The target was an Activator of Hsp90 ATPase 1 family protein.

Target sequence: MKVAEPSRVERSYVQKIDAGPEKVFPLLCPVREAEWVKGWDPYLVLSRSGYAEKDCVFLTGDPQEPVVWVMTELDPVNFRLEIVKVTPGETVGKITIALERTGEDATNARVTYMYTALSGAGEEFVREYTEEFYLEFMQYWEKSLNRFLKTGGT

Starting minibinder: GVQERLDAAAAVIEDPASTRDDYQRAYMKLVRLRREVLESPGDNREHLARIQELKDQLADKPGFGPY

Computed backbone of the complex, before any changes:
Amino acid sequence: MKVAEPSRVERSYVQKIDAGPEKVFPLLCPVREAEWVKGWDPYLVLSRSGYAEKDCVFLTGDPQEPVVWVMTELDPVNFRLEIVKVTPGETVGKITIALERTGEDATNARVTYMYTALSGAGEEFVREYTEEFYLEFMQYWEKSLNRFLKTGGT
Amino acid sequence: GVQERLDAAAAVIEDPASTRDDYQRAYMKLVRLRREVLESPGDNREHLARIQELKDQLADKPGFGPY
Repeated sequence: MKVAEPSRVERSYVQKIDAGPEKVFPLLCPVREAEWVKGWDPYLVLSRSGYAEKDCVFLTGDPQEPVVWVMTELDPVNFRLEIVKVTPGETVGKITIALERTGEDATNARVTYMYTALSGAGEEFVREYTEEFYLEFMQYWEKSLNRFLKTGGT
Repeated sequence: GVQERLDAAAAVIEDPASTRDDYQRAYMKLVRLRREVLESPGDNREHLARIQELKDQLADKPGFGPY
């Protein structure tokens, strides 16, 4: 057994979404994201409801070496979710999203990504997961969701 | 060097086998490259323009978004 200090990064950002959390939260789903994330295409979604649910699993990437996503928490009352993302031999990611109402048609979405490296390739990923990248990534997400909501999503 | 890193990103964009994670990783590398280019002496306008062009192409690829 080897015990070592983790190579790890955590980034957080608060998005401003132009809809109430009751409209936003259902869109944070591996099935529904195909509606507003260009080219989002998990090739398998294991869910009893057919949508996001606690313990649902979805797969992306190379079918011979899948990226595995597990919804470890889904709380539609408090608008919180957590996903563990395993990129085999590279990283374990933990994604947390918490919504807070800021107005009748306004939500703050706190989005936090944490990655822990499993290898040298994972350590390179962690080093490259910079604050500048995270900001651009979060702003792209924010604009995509707001555009969808504005053009008659749900 | 700079040109080799630009060519690597272009290769990811052109490869039909590239995944969403490949596009995201290429984007991350271009963000870092831009910072390094801005911190380097000399005229960097051509490199910055090329970096931005490649970032725009990657952001338009499938799967650049949540997760």

All structures and changes in binding described here came from prediction, not measurement.

The first round combined V31W, G63E and Y67W, and was strongly disfavored by the calculation. Originally, binder V31 in helix 2 lay against target E132 and F133. In the binder's C-terminal loop, G63 formed a backbone hydrogen bond with target K38, while Y67 nestled among target E33, W40, F58, W69 and I83. The variant could not be placed reliably on the target. Three larger side chains may have crowded the interface, but none could be blamed individually.

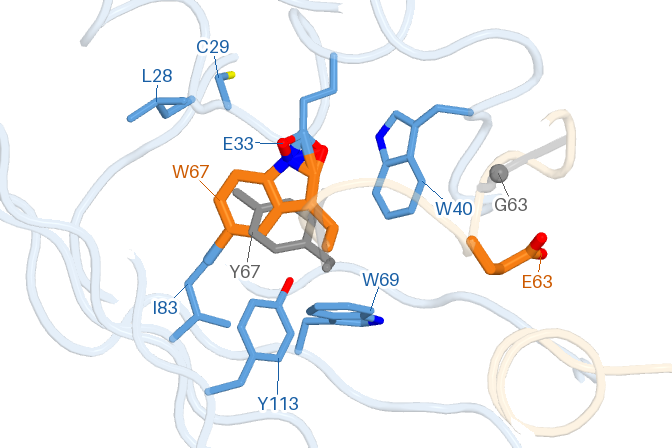
Binder Y67W and G63E are shown with old side chains in gray, new ones in orange, and target residues including E33, W40, W69 and I83 in blue. The close-ups each come from a single predicted structure, whose polar contacts are dashed; the discussion ignores those that don't recur across predictions.

V2T, in helix 1, left predicted binding essentially unchanged. Neither valine nor threonine made a lasting contact with the target, and the starting sequence remained the working design.

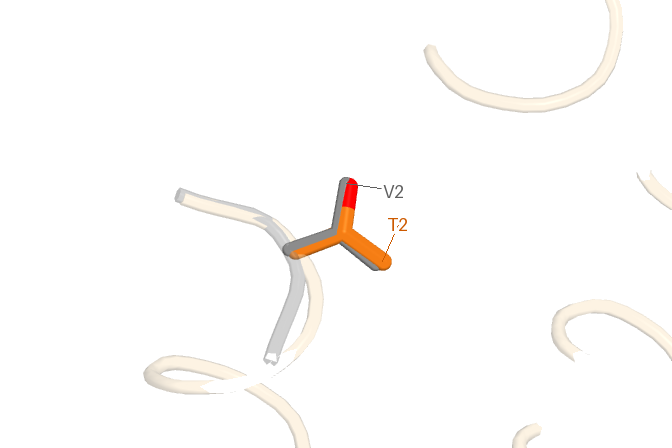
Binder V2T is shown with no target residue near enough to draw.

The loop replacement G65A was computed to be neutral and was not kept. Glycine had grazed target V37, F137 and Y140, whereas alanine rested on Y140, apparently too small a gain to matter.

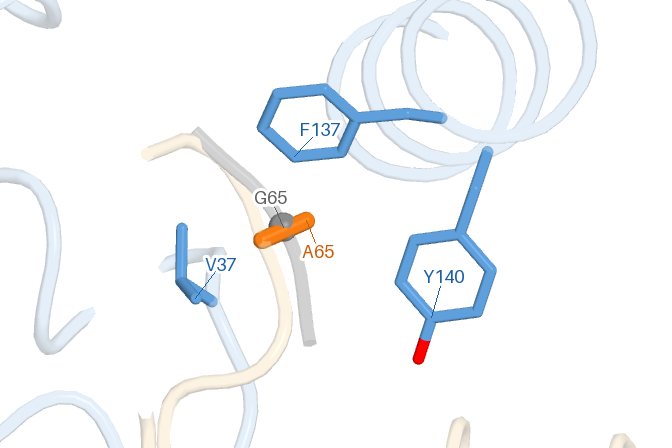
Binder G65A is shown with target V37, F137 and Y140.

Next came R35S in helix 2, which the calculation favored. The arginine's salt bridge to target E132 gave way to a serine hydrogen bond with the same residue. A short polar side chain may have engaged the carboxylate without the cost of ordering a long, flexible one. S35 entered the working design.

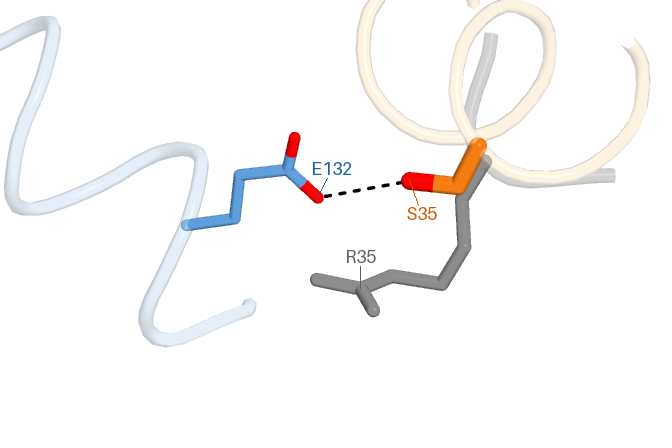
Binder R35S is shown with target E132.

D60L, in helix 3, was computed to be strongly unfavorable. The aspartate had leaned against target K38 and formed a salt bridge with it, while leucine hardly reached the lysine. Trading a charge pair for a poorly buried hydrocarbon probably explained the loss, and D60 stayed.

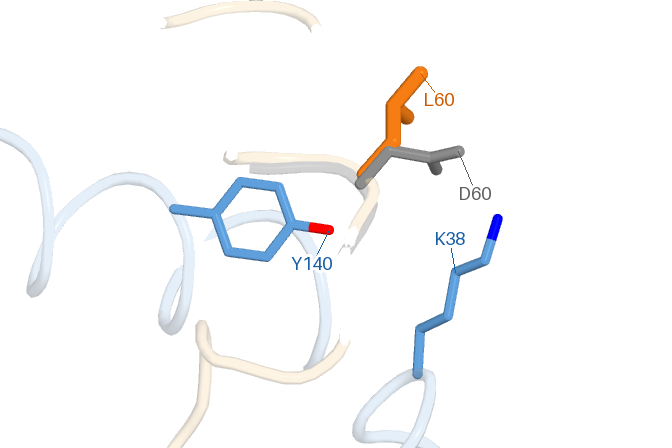
Binder D60L is shown with target K38 and Y140.

With K29R in helix 2, the calculation registered no real difference. Both side chains formed salt bridges with target E124 and E128 and lay against the latter, suggesting that either positive group suited this acidic patch. The lysine was retained.

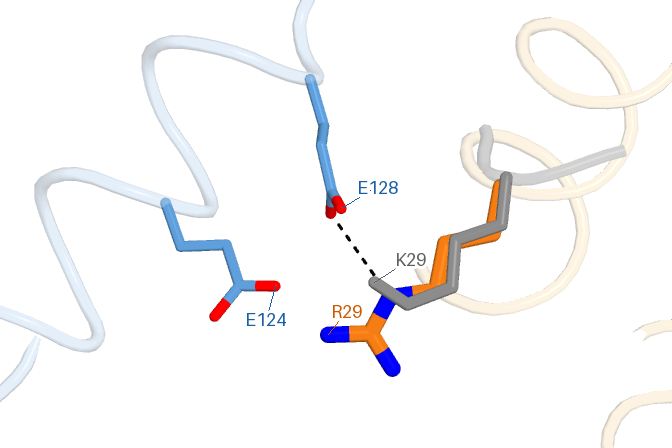
Binder K29R is shown with target E124 and E128.

Y27H, M28L and D60N were tried together and were heavily disfavored by the calculation. In helix 2, binder Y27 had touched target F133 and hydrogen-bonded to E136, while binder M28 had fitted among target F125, E128, Y129 and F133. No dependable binding arrangement emerged for the variant. A smaller ring at 27, a branched side chain at 28 or loss of the charge facing target K38 could each have contributed. All three replacements were discarded.

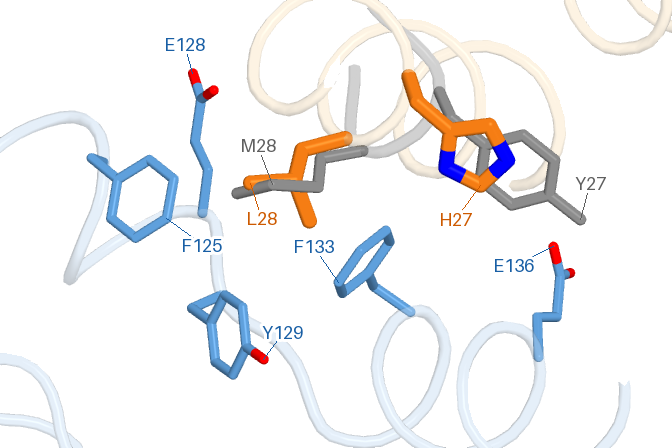
Binder M28L and Y27H are shown with target F125, E128, Y129, F133 and E136.

L6I, in helix 1, was neither favored nor disfavored by the calculation, and was dropped. Neither isomer consistently reached the target. Elsewhere, binder D60 lost its close packing against target K38, with no evident consequence.

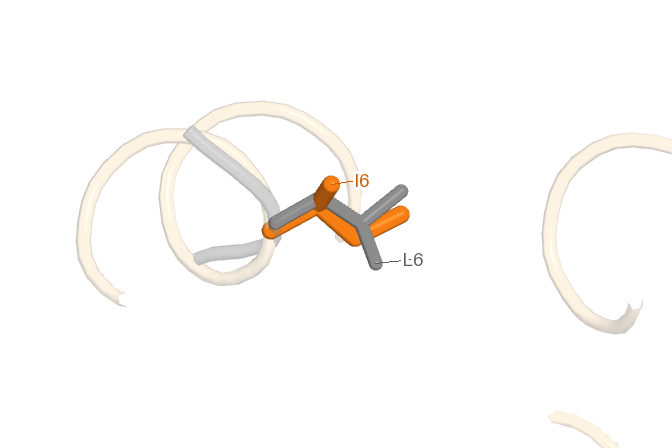
Binder L6I is shown with no target residue close enough to appear.

At the end of helix 3, P62I was computed to be favorable and joined the working design. Proline had rested on target G39, whereas isoleucine only brushed target V37, G39 and W40. Binder R20 gained contact with target G39 and no longer sat near the positive target K85, while binder P66 lost contact with target V37. Relief of charge repulsion may have helped, since the isoleucine's own contacts did not explain the gain.

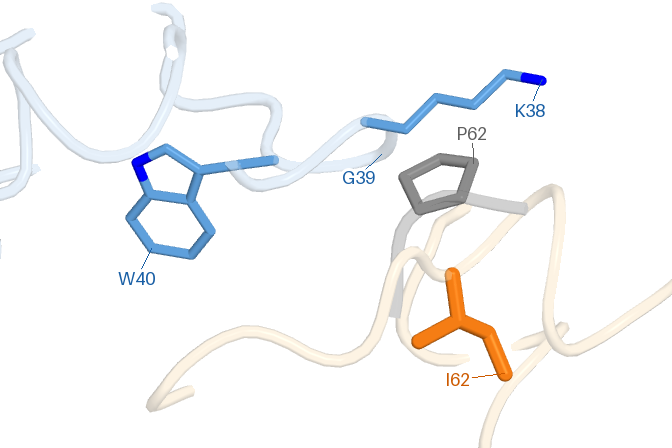
Binder P62I is shown with target K38, G39 and W40.

The following round introduced R20L, Q24W and G65F, a set computed to be highly unfavorable. In helix 2, binder R20 had lain along target G39, W40 and D41, but leucine only skimmed G39. Tryptophan at 24 kept the contact with target F133 and added F137. Phenylalanine at 65 lost the glycine's backbone hydrogen bond to target W141 and scarcely met Y140. The whole binder shifted, and its D21 lost a salt bridge to target K85. The damage could not be traced to one replacement, and none was kept.

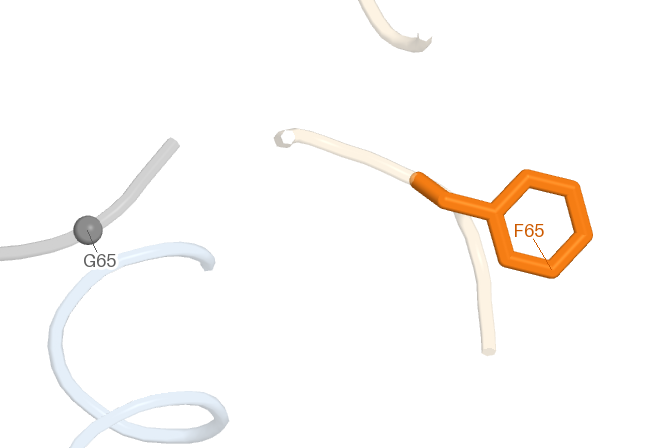
Binder G65F is shown with the old binder laid onto the new pose and no target residue within drawing range.

The calculation favored Y67F, at the binder's C terminus. Tyrosine had hydrogen-bonded to target E33 and, through its backbone, to Y113. Phenylalanine gave up those bonds but made a backbone hydrogen bond to E33. It kept the packing with target E33, W40, F58, W69 and I83 and extended it to target L28, C29 and P30. Without the hydroxyl, the ring probably settled more fully into this largely hydrophobic pocket. F67 was carried forward.

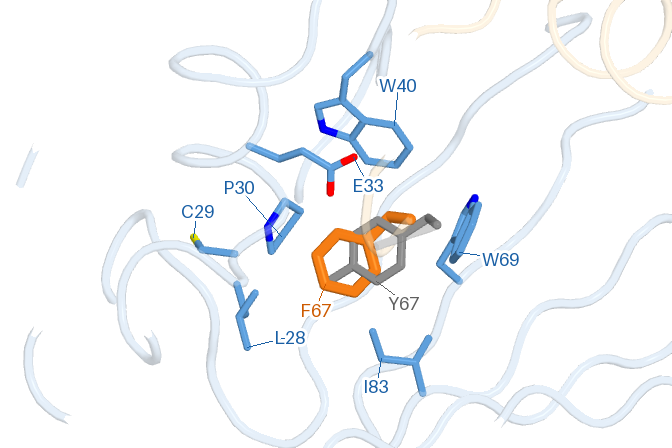
Binder Y67F is shown with target L28, C29, P30, E33, W40, W69 and I83.

R25W, R32V and V37L, all in helix 2, were together computed to be favorable and were adopted. At 25, arginine had paired with target E90 and touched F125; tryptophan lay against target E124 and F125 and hydrogen-bonded to E128. At 32, a salt bridge to target E128 became a packing contact, while binder position 37 had no persistent partner before or after. Binder T19 gained contact with target G61, and binder S35 lost its hydrogen bond to target E132. Added packing may have outweighed the lost polar interactions, but the credit belonged to the set.

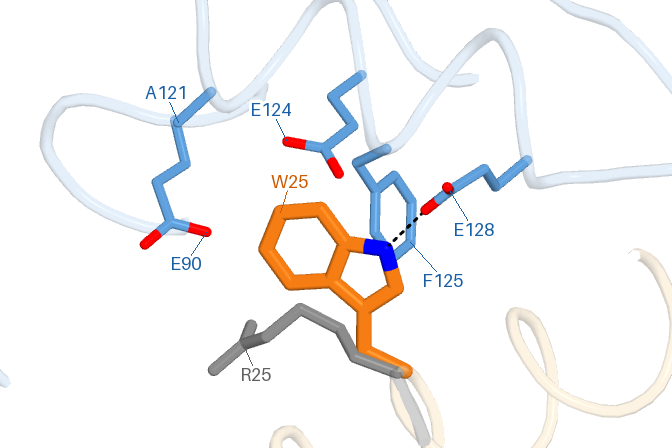
Binder R25W is shown with target E90, A121, E124, F125 and E128.

G65R was sharply disfavored by the calculation. Glycine had made only glancing contacts with target E33, V37, Y113, F137 and W141, whereas arginine pressed against E33 and V37 and formed a salt bridge with E33. However, binder K29 lost its salt bridges to target E124 and E128, and binder A59 came off target Y140. Accommodating a long side chain here seemed to disturb the wider interface, so glycine stayed.

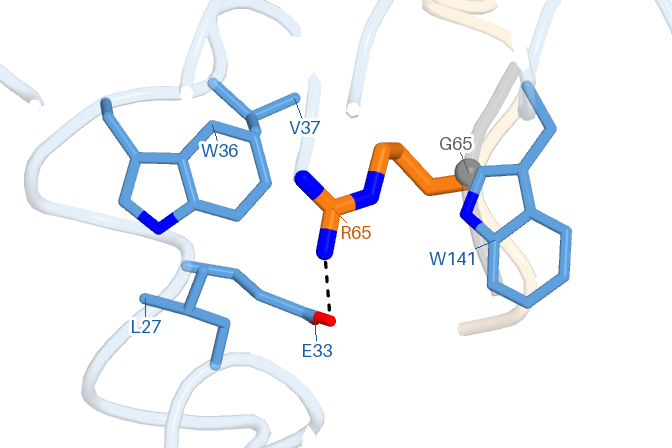
Binder G65R is shown with target L27, E33, W36, V37 and W141.

A round combining Y27F, I62M and F67D was computed to be unfavorable and was set aside. Phenylalanine at 27 lost the hydrogen bond to target E136 but added contact with Y140, and methionine at 62 touched the target only lightly, as isoleucine had. Aspartate at 67 left the pocket and merely grazed target R147, while neighboring binder P66 lost target L28, E33 and W36. The cost of burying a carboxylate made F67D the likeliest cause, though it was not tested alone.

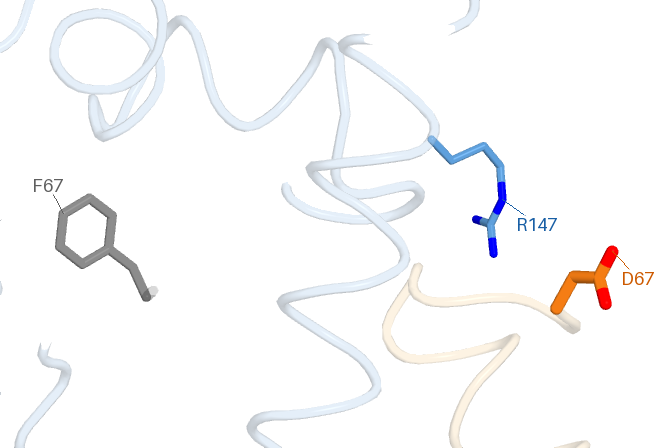
Binder F67D is shown with target R147, with the old binder laid onto the new pose.

M28F came out level with the working design in the calculation and was not adopted. The ring met the same target residues as methionine: F125, E128, Y129 and F133. Among the changes nearby, binder R34 gained a salt bridge to target E132 and binder D21 lost its bridge to target K85, which may have offset each other.

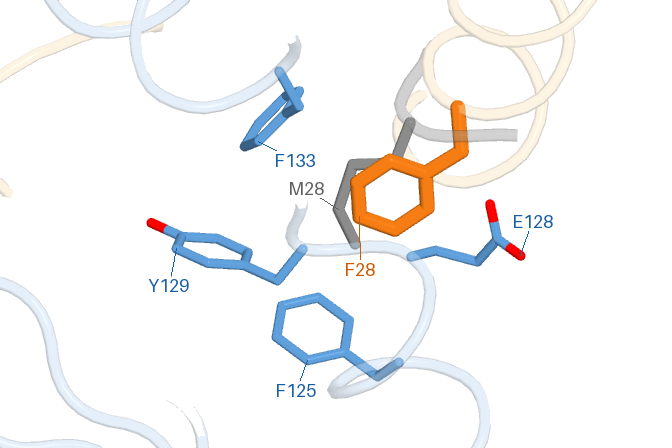
Binder M28F is shown with target F125, E128, Y129 and F133.

Together, E14A, W25R and S35R had little computed effect, leaving the working design as it was. Position 14, in helix 1, had no stable target contact in either form. The restored R25 touched target F125 and formed salt bridges with E124 and E128, and the restored R35 paired with target E132, which serine by then hardly reached. The contacts did not explain why undoing two accepted replacements cost so little; their value may have depended on the surrounding sequence.

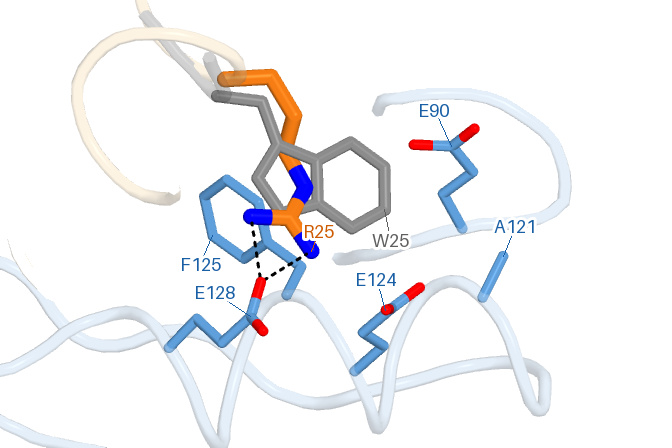
Binder W25R is shown with target E90, A121, E124, F125 and E128.

The best design overall carried R25W, R32V, R35S, V37L, P62I and Y67F. The calculation strongly favored it over the start, and its interface was modelled with confidence.

Final minibinder: GVQERLDAAAAVIEDPASTRDDYQWAYMKLVVLRSELLESPGDNREHLARIQELKDQLADKIGFGPF

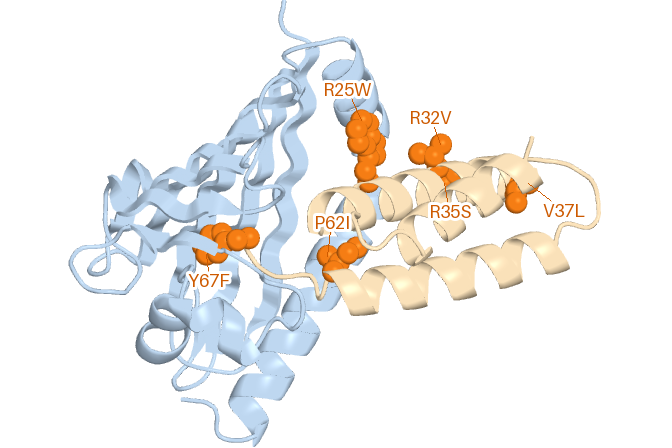
The whole final complex is shown with the target in pale blue, the binder in pale orange and the side chains that differ from the start as orange spheres.

For this target, the predictions favored a binder anchored by helix 2 and the C-terminal loop. The clearest preference was for phenylalanine at binder position 67, in the pocket lined by target L28, W40, F58, W69 and I83. Tyrosine served less well, and tryptophan and aspartate appeared only in disfavored combinations. Binder F64 and P66 covered nearby aromatic residues, and isoleucine was preferred to proline at 62. Position 65 was best kept small: alanine was tolerated, but arginine was strongly disfavored, as was a set containing phenylalanine.

Along helix 2, the favored models laid binder Y27, M28 and V31 over target F133 and its neighbors, with phenylalanine an equal alternative at 28. The surrounding glutamates accepted lysine or arginine at 29 and valine at 32, while W25 and S35 appeared replaceable by arginine when changed together. The models also paired binder D21 with target K85, binder K55 with target E136, and binder D60 with target K38. Above all, the predictions favored keeping the negative charge at 60, avoiding bulk at 65 and filling the pocket with a nonpolar ring at 67.